# Nanobody substitutions against a CdiA tRNA nuclease domain protein

The target is the tRNA nuclease CdiA C-terminal domain-containing protein from Coriobacteriia.

Target sequence: MLPMKKRIGKIIVPGDANVWPHEQKTAQALARAGFDVEFVKKSDEPYATSADALIDGKMWEMKSPTASSIKAVERNLKRARWQSGNIVFDSRRMKGVPDAAIERELRKWSSELGGVTHVLFVNRHGAVIDIK

Starting nanobody, numbered sequentially along the chain: QVQLVESGGGLVQAGGSLRLSCVVSGSIPSEYALGWYRQAPGKQRELVAAIDVRDDIFYVDSVKGRFTISKDNAKKTVYLQMNSLKPEDTADYFCNLQQRDGSNSRVWGQGTQVTVSS

Modelled complex:
Amino acid sequence: MLPMKKRIGKIIVPGDANVWPHEQKTAQALARAGFDVEFVKKSDEPYATSADALIDGKMWEMKSPTASSIKAVERNLKRARWQSGNIVFDSRRMKGVPDAAIERELRKWSSELGGVTHVLFVNRHGAVIDIK
Amino acid sequence: QVQLVESGGGLVQAGGSLRLSCVVSGSIPSEYALGWYRQAPGKQRELVAAIDVRDDIFYVDSVKGRFTISKDNAKKTVYLQMNSLKPEDTADYFCNLQQRDGSNSRVWGQGTQVTVSS
């Protein structure tokens, strides 16, 4: 559902969390769509490569691949489902891949892969689309 | 050991421009992000802009379109070009390096003061 009132969600970054620029941009798009985003320090893992986030109180895995191939959708959903069944897929770093193709692929793989509960898609216009 | 040294701050009239520089000494890891934070008196330190090893860039909404972050890998330097400055941009500006190595450490510079007069 599109926002029924113009509410900007909050972004909370704990002081000890390492949050990359692309993770901040994904959170920014979610917040503009009305979601509250709180980054979570990955437990005491020394080589954490991404930040998890609570989105409206639930744990989500955020993916923002750089590949220029539609196959990145399948690969990233396969990897992300082992971290959380709630997945944000942000395509804004995938050059030359149309939003319509990404959306179709997300709907396909979210239904075919076990363990995928909910998928949000951030498209190249910064809009947040509910896939599953 | 990595050290960060900021420069380029000063006093400028509203509408003016400044360019901040941050020189990184020591070894930079293969996975990093460099950023500019600012802190006004009595306020929390806030992220202003960041750039990572792949040139992915973030700006806070209040500076978007006015500030530009860039880096020069050969000089190990990150820049913040600050145009159309406003009095609310007055703050101490800090350079920051984030690393996704064994420590996931953050390194801070000593800061450079920017004062924007009306």

All structures and binding effects here are model predictions, and experiments might show something different.

## 1. D52L, F58W, G102R, S105I

In the binder's CDR2, Asp52 rests against target Pro21, and Phe58 lies across target Pro21, Gln24, Lys25 and Gln28. In CDR3, Gly102 grazes target Pro46 and Tyr47, and Ser105 grazes target Asn18. The combination is predicted to be very harmful, and no reliable complex emerges. Tryptophan may be too bulky for the phenylalanine's site, but the substitutions cannot be judged separately.

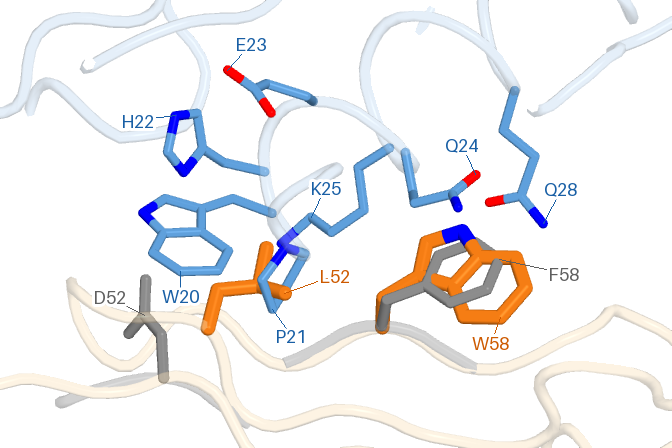
F58W and D52L are overlaid on the earlier pose near target Pro21, Gln24 and Gln28, with old side chains gray, new ones orange and target residues blue. Dashes in these pictures mark polar contacts in a single prediction; some don't hold up in repeat predictions, and the text doesn't count them.

## 2. R106K

Binder Arg106, in CDR3, hydrogen-bonds to the backbone of target Gly15 and leans on target Asn18. With lysine, predicted affinity is higher. Lys106 keeps both contacts and adds a hydrogen bond to the backbone of target Ala17. Its compact amine probably fits among this loop's carbonyls better than a broad guanidinium group does. R106K enters the parent sequence.

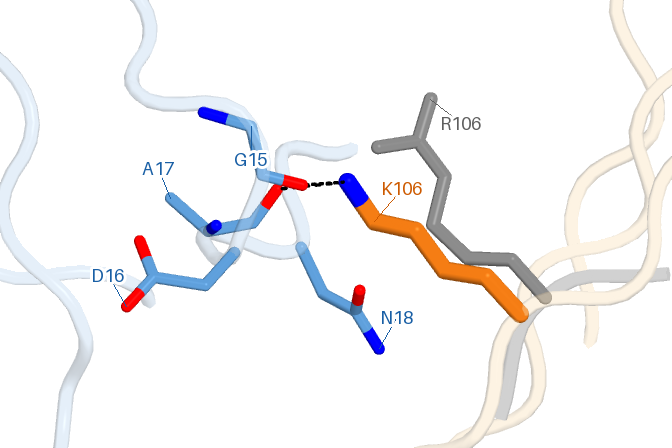
R106K is shown beside target Gly15, Ala17 and Asn18.

## 3. Q98I

The binder's CDR3 residue Gln98 sits against target Asn18 and Trp20 and hydrogen-bonds to the backbone of target Val19. This variant scores far below the parent sequence. Ile98 touches target Asn18 and Val19, but the hydrogen bond and Trp20 contact disappear. Binder Lys106 trades its backbone bonds for one to target Asn18, while binder Ala33 gains contact with target Pro21. In this setting, the new packing apparently cannot repay the lost polar contacts.

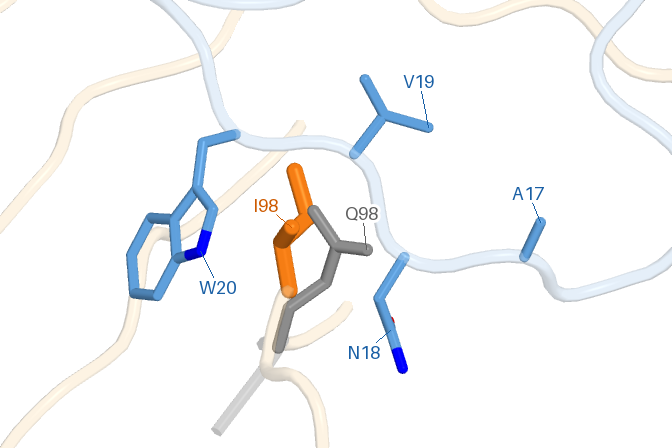
Q98I is shown with target Asn18, Val19 and Trp20.

## 4. F58Q, Q98Y, G102M, K106N

Binder Phe58 covers the target helix that begins at Pro21, while binder Gln98 and Lys106 hold the loop before it. Binder Gly102 only skims target Asp44, Pro46 and Tyr47. The modelled interface deteriorates sharply, leaving no dependable pose. Disturbing the helix and loop contacts together may leave too little to anchor the nanobody.

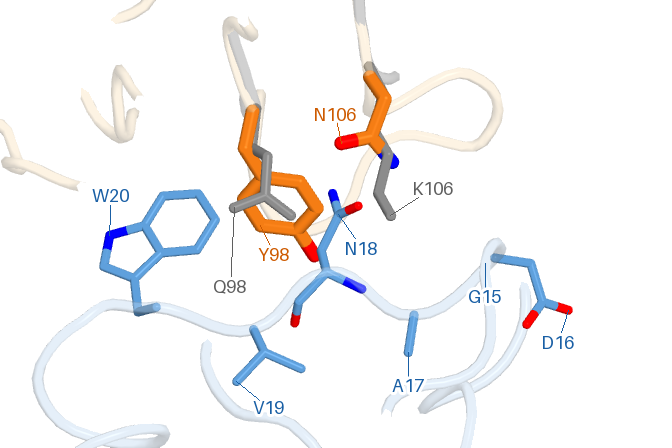
Q98Y and K106N are overlaid on the parent's pose along target Gly15 to Trp20.

## 5. E31V, A50V, F58W, R100L

Binder Glu31 (CDR1) and Ala50 (CDR2) lightly touch target Trp20 and Pro21, respectively, and binder Phe58 lies on the helix. In CDR3, Arg100 contacts target Trp20, hydrogen-bonds to the target's Asn18 backbone and pairs with its Glu23. Predicted affinity is much lower, and the binder's placement is uncertain. Leucine cannot reproduce arginine's polar contacts, which may contribute.

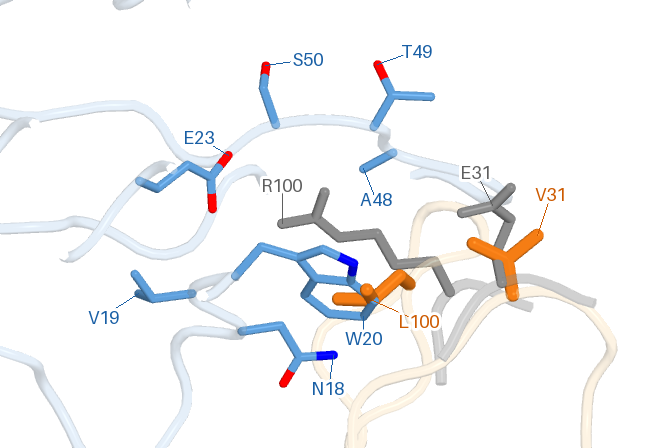
R100L and E31V are overlaid on the parent's pose near target Asn18, Trp20 and Glu23.

## 6. Y32M, D52K, R54N, G102P

Binder Tyr32, in CDR1, brushes target Trp20, and binder Asp52 now contacts both Trp20 and Pro21 of the target. Binder Arg54 sits near the like-charged target Arg93, and binder Gly102 is peripheral. The set is predicted to be strongly harmful and yields no credible docking. Any relief of repulsion at position 54 may be outweighed by a long lysine at 52 or a proline constraining CDR3.

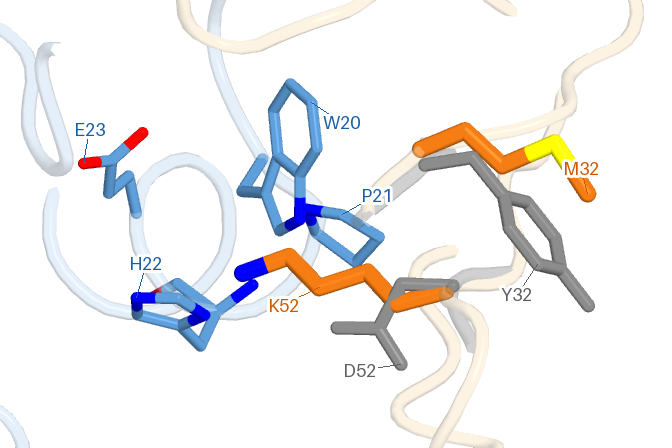
D52K and Y32M are overlaid on the parent's pose near target Trp20 and Pro21.

## 7. Y32I

Binder Tyr32 makes only glancing contact with target Trp20. Replacing it is predicted to be harmless, with no clear gain. Ile32 touches the tryptophan just as lightly, suggesting that the tyrosine ring contributes little here. The parent sequence keeps Tyr32.

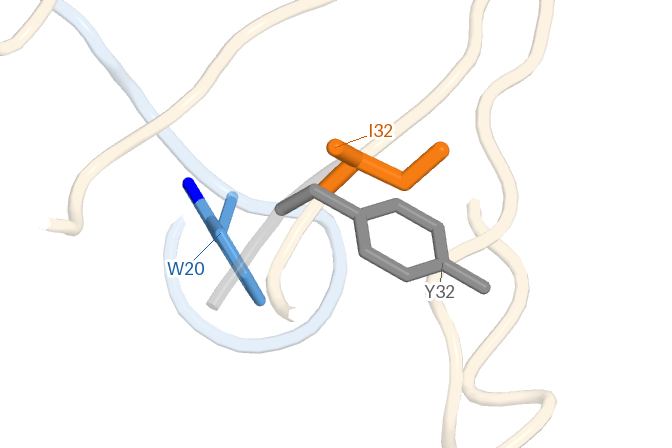
Y32I is shown next to target Trp20.

## 8. D52E, N104R, S105F, K106L

Binder Asp52 lies against target Trp20 and Pro21. In CDR3, the Asn104 backbone hydrogen-bonds to target Asn18, Ser105 grazes that residue, and Lys106 bonds to the backbone of target Gly15 and Ala17. The variant scores well below the parent sequence, without a trustworthy pose. A plausible cost is that leucine offers the target's carbonyls no side-chain donor.

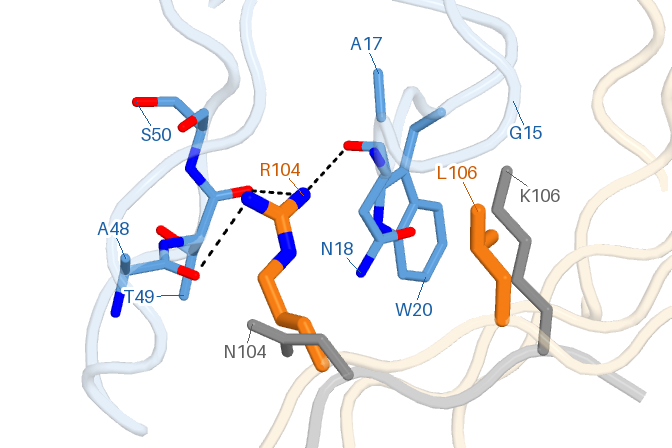
N104R and K106L are shown near target Gly15, Ala17 and Asn18.

## 9. Y32K, D52E, D56H, F58Y

Binder Tyr32, Asp52 and Phe58 border the target's Trp20–Pro21 patch, and CDR2 residue Asp56 forms a salt bridge with target Arg93. Predicted affinity is far lower, and the complex is poorly defined. Histidine removes the bridging charge, and even the modest additions at positions 52 and 58 might crowd the helix.

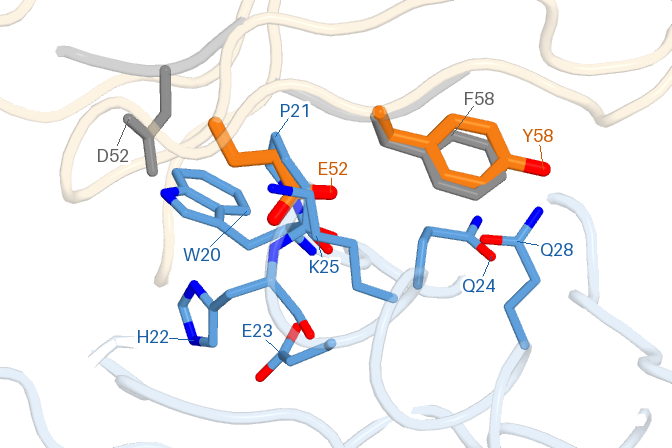
F58Y and D52E are overlaid on the parent's pose near target Trp20, Pro21 and Gln24.

## 10. A33P, D52F, D101H, N104S

Binder Ala33 (CDR1) and Asp52 both rest on target Trp20. In CDR3, Asp101 skims target Tyr47, and the Asn104 backbone bonds to target Asn18. The modelled interface deteriorates severely, with no convincing binding mode. Proline may distort CDR1, and phenylalanine may overfill the space beside the tryptophan.

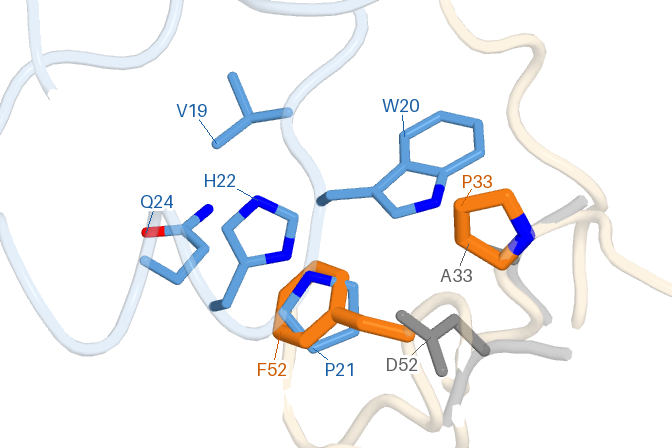
D52F and A33P are overlaid on the parent's pose around target Trp20 and Pro21.

## 11. E31Y, Y32L, D56A, I57L

Binder Glu31 and Tyr32 sit at the edge of target Trp20. In CDR2, Asp56 pairs with target Arg93, and the Ile57 backbone hydrogen-bonds to target Lys25. These substitutions are predicted to be very harmful, leaving the pose unresolved. Losing the acid at position 56 could matter, though the contacts alone do not explain so large a drop.

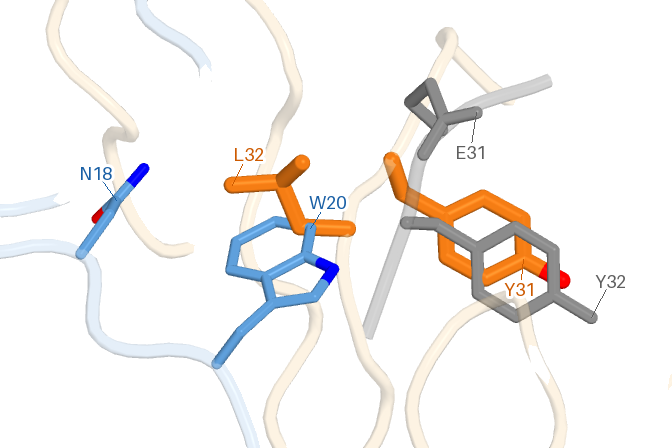
E31Y and Y32L are overlaid on the parent's pose near target Asn18 and Trp20.

## 12. Y32F, I57P, R100S, G102D

Binder Tyr32 and Gly102 are marginal contacts, whereas the Ile57 backbone engages target Lys25 and binder Arg100 engages target Asn18, Trp20 and Glu23. The variant scores far below the parent sequence and cannot be placed reliably. Proline may reshape CDR2, while removing an arginine and adding an aspartate probably suits the acidic target Glu23 poorly.

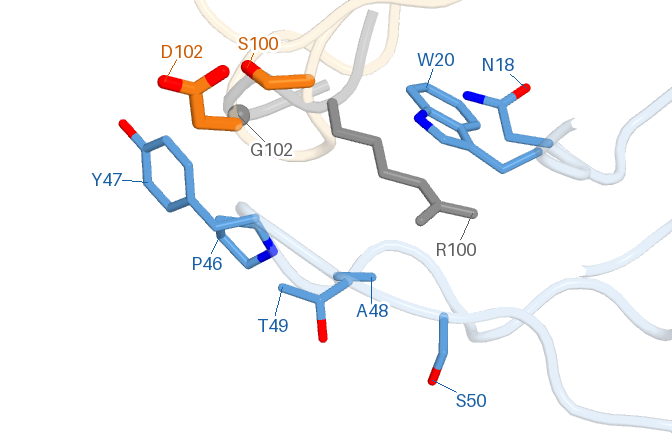
R100S and G102D are overlaid on the parent's pose near target Asn18, Trp20 and Tyr47.

## 13. Y32I, D56E, I57M, F58Q

Binder Tyr32 brushes target Trp20, while binder Asp56, Ile57 and Phe58 meet target Arg93, Lys25 and the helix face, respectively. Predicted affinity is much lower, with no well-supported complex. Y32I is neutral alone, so suspicion falls on CDR2, particularly the loss of the aromatic ring.

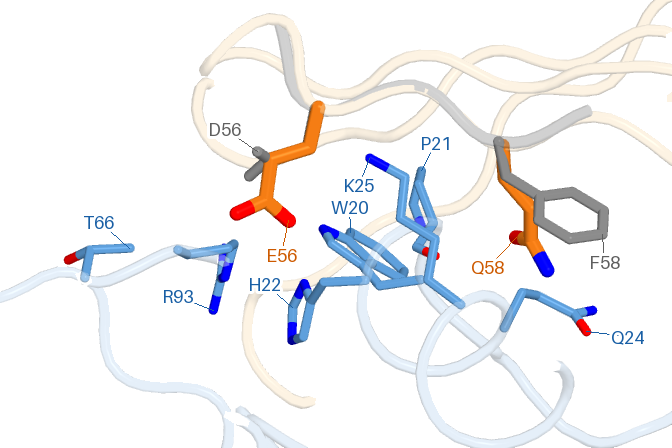
F58Q and D56E are overlaid on the parent's pose near target Pro21, Lys25 and Arg93.

## 14. D56E, Q98I, G102R, S105T

Binder Asp56 pairs with target Arg93, and binder Gln98 contacts target Asn18, Val19 and Trp20. Binder Gly102 and Ser105 hardly reach the target. The modelled interface improves, and all four substitutions join the parent sequence.

Binder Arg102 forms salt bridges with the target's Glu23 and Asp52, hydrogen-bonds to its Val40 backbone and lies against its Lys41. Its main chain also bonds to that of target Asn18. Binder Ile98 covers target Asn18 to Trp20, Glu56 switches to target Lys25, and Thr105 has no lasting contact. Binder Lys106 shifts to target Asp16 and Asn18, and Phe58 lets go of target Lys25.

Arg102 plausibly anchors a rearranged CDR3 in which isoleucine fits, but no substitution can take sole credit. Context evidently matters: Q98I is predicted to be harmful alone, and G102R and D56E each appear in an earlier low-scoring variant.

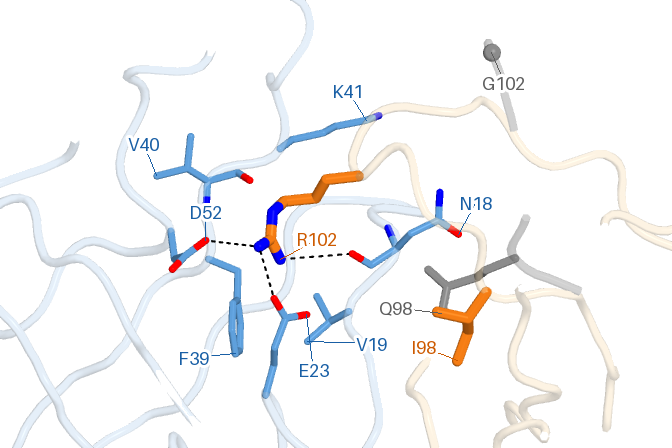
G102R and Q98I are shown near target Asn18, Glu23, Val40 and Asp52, with the old binder overlaid on the new pose.

## 15. Y32D, F58E, L97V, T105M

Binder Phe58 rests on target Pro21, Gln24 and Gln28. Binder Tyr32 and CDR3 residue Leu97 graze target Trp20 and Asn18, respectively, and binder Thr105 has no stable partner. The combination is predicted to be highly harmful, and no reliable pose remains. Replacing the ring with a charge on the helix face is the likeliest cause, though it is not isolated.

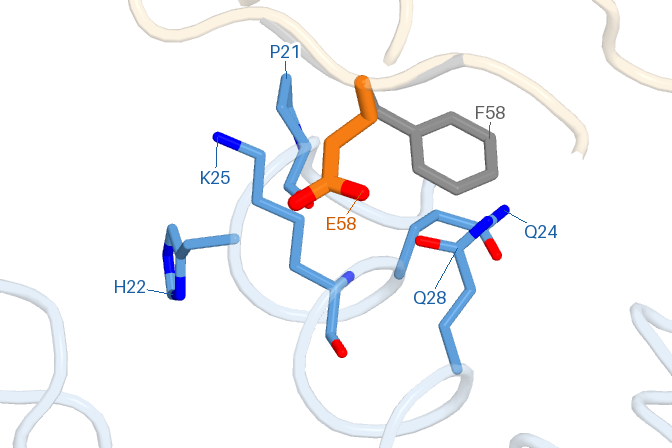
F58E is overlaid on the parent's pose near target Pro21, Gln24 and Gln28.

## What the predictions favor

The best design is variant 14, carrying D56E, Q98I, G102R, S105T and R106K. It scores far above the starting nanobody, and its modelled interface is moderately confident.

Final sequence: QVQLVESGGGLVQAGGSLRLSCVVSGSIPSEYALGWYRQAPGKQRELVAAIDVRDEIFYVDSVKGRFTISKDNAKKTVYLQMNSLKPEDTADYFCNLIQRDRSNTKVWGQGTQVTVSS

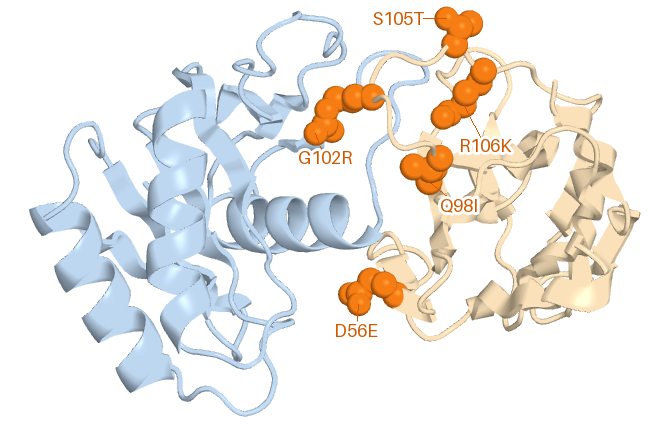
The final complex has the target in pale blue, the binder in pale orange and the side chains that differ from the start as orange spheres.

Around target Trp20 and Pro21, the predictions favor the binder's small Ala33 and Asp52, with Phe58 on the helix and framework Leu47 against target Gln24. Every variant altering binder position 52 or 58 scores far lower, although always alongside other substitutions. Binder position 32 accepts tyrosine or isoleucine.

The target loop around Asn18 calls for hydrogen bonds from the CDR3 backbone and a lysine at binder position 106, the only predicted gain traced to a single substitution. Binder position 98 favors glutamine in the original setting, with isoleucine succeeding only in the final combination.

Charge pairing completes the modelled interface: binder Arg102 meets target Glu23 and Asp52, binder Glu56 meets target Lys25, and framework Asp61 meets target Arg32. The predictions argue against stripping these charges or hydrogen-bond donors, putting prolines into the contact loops, or changing the helix and loop anchors at once.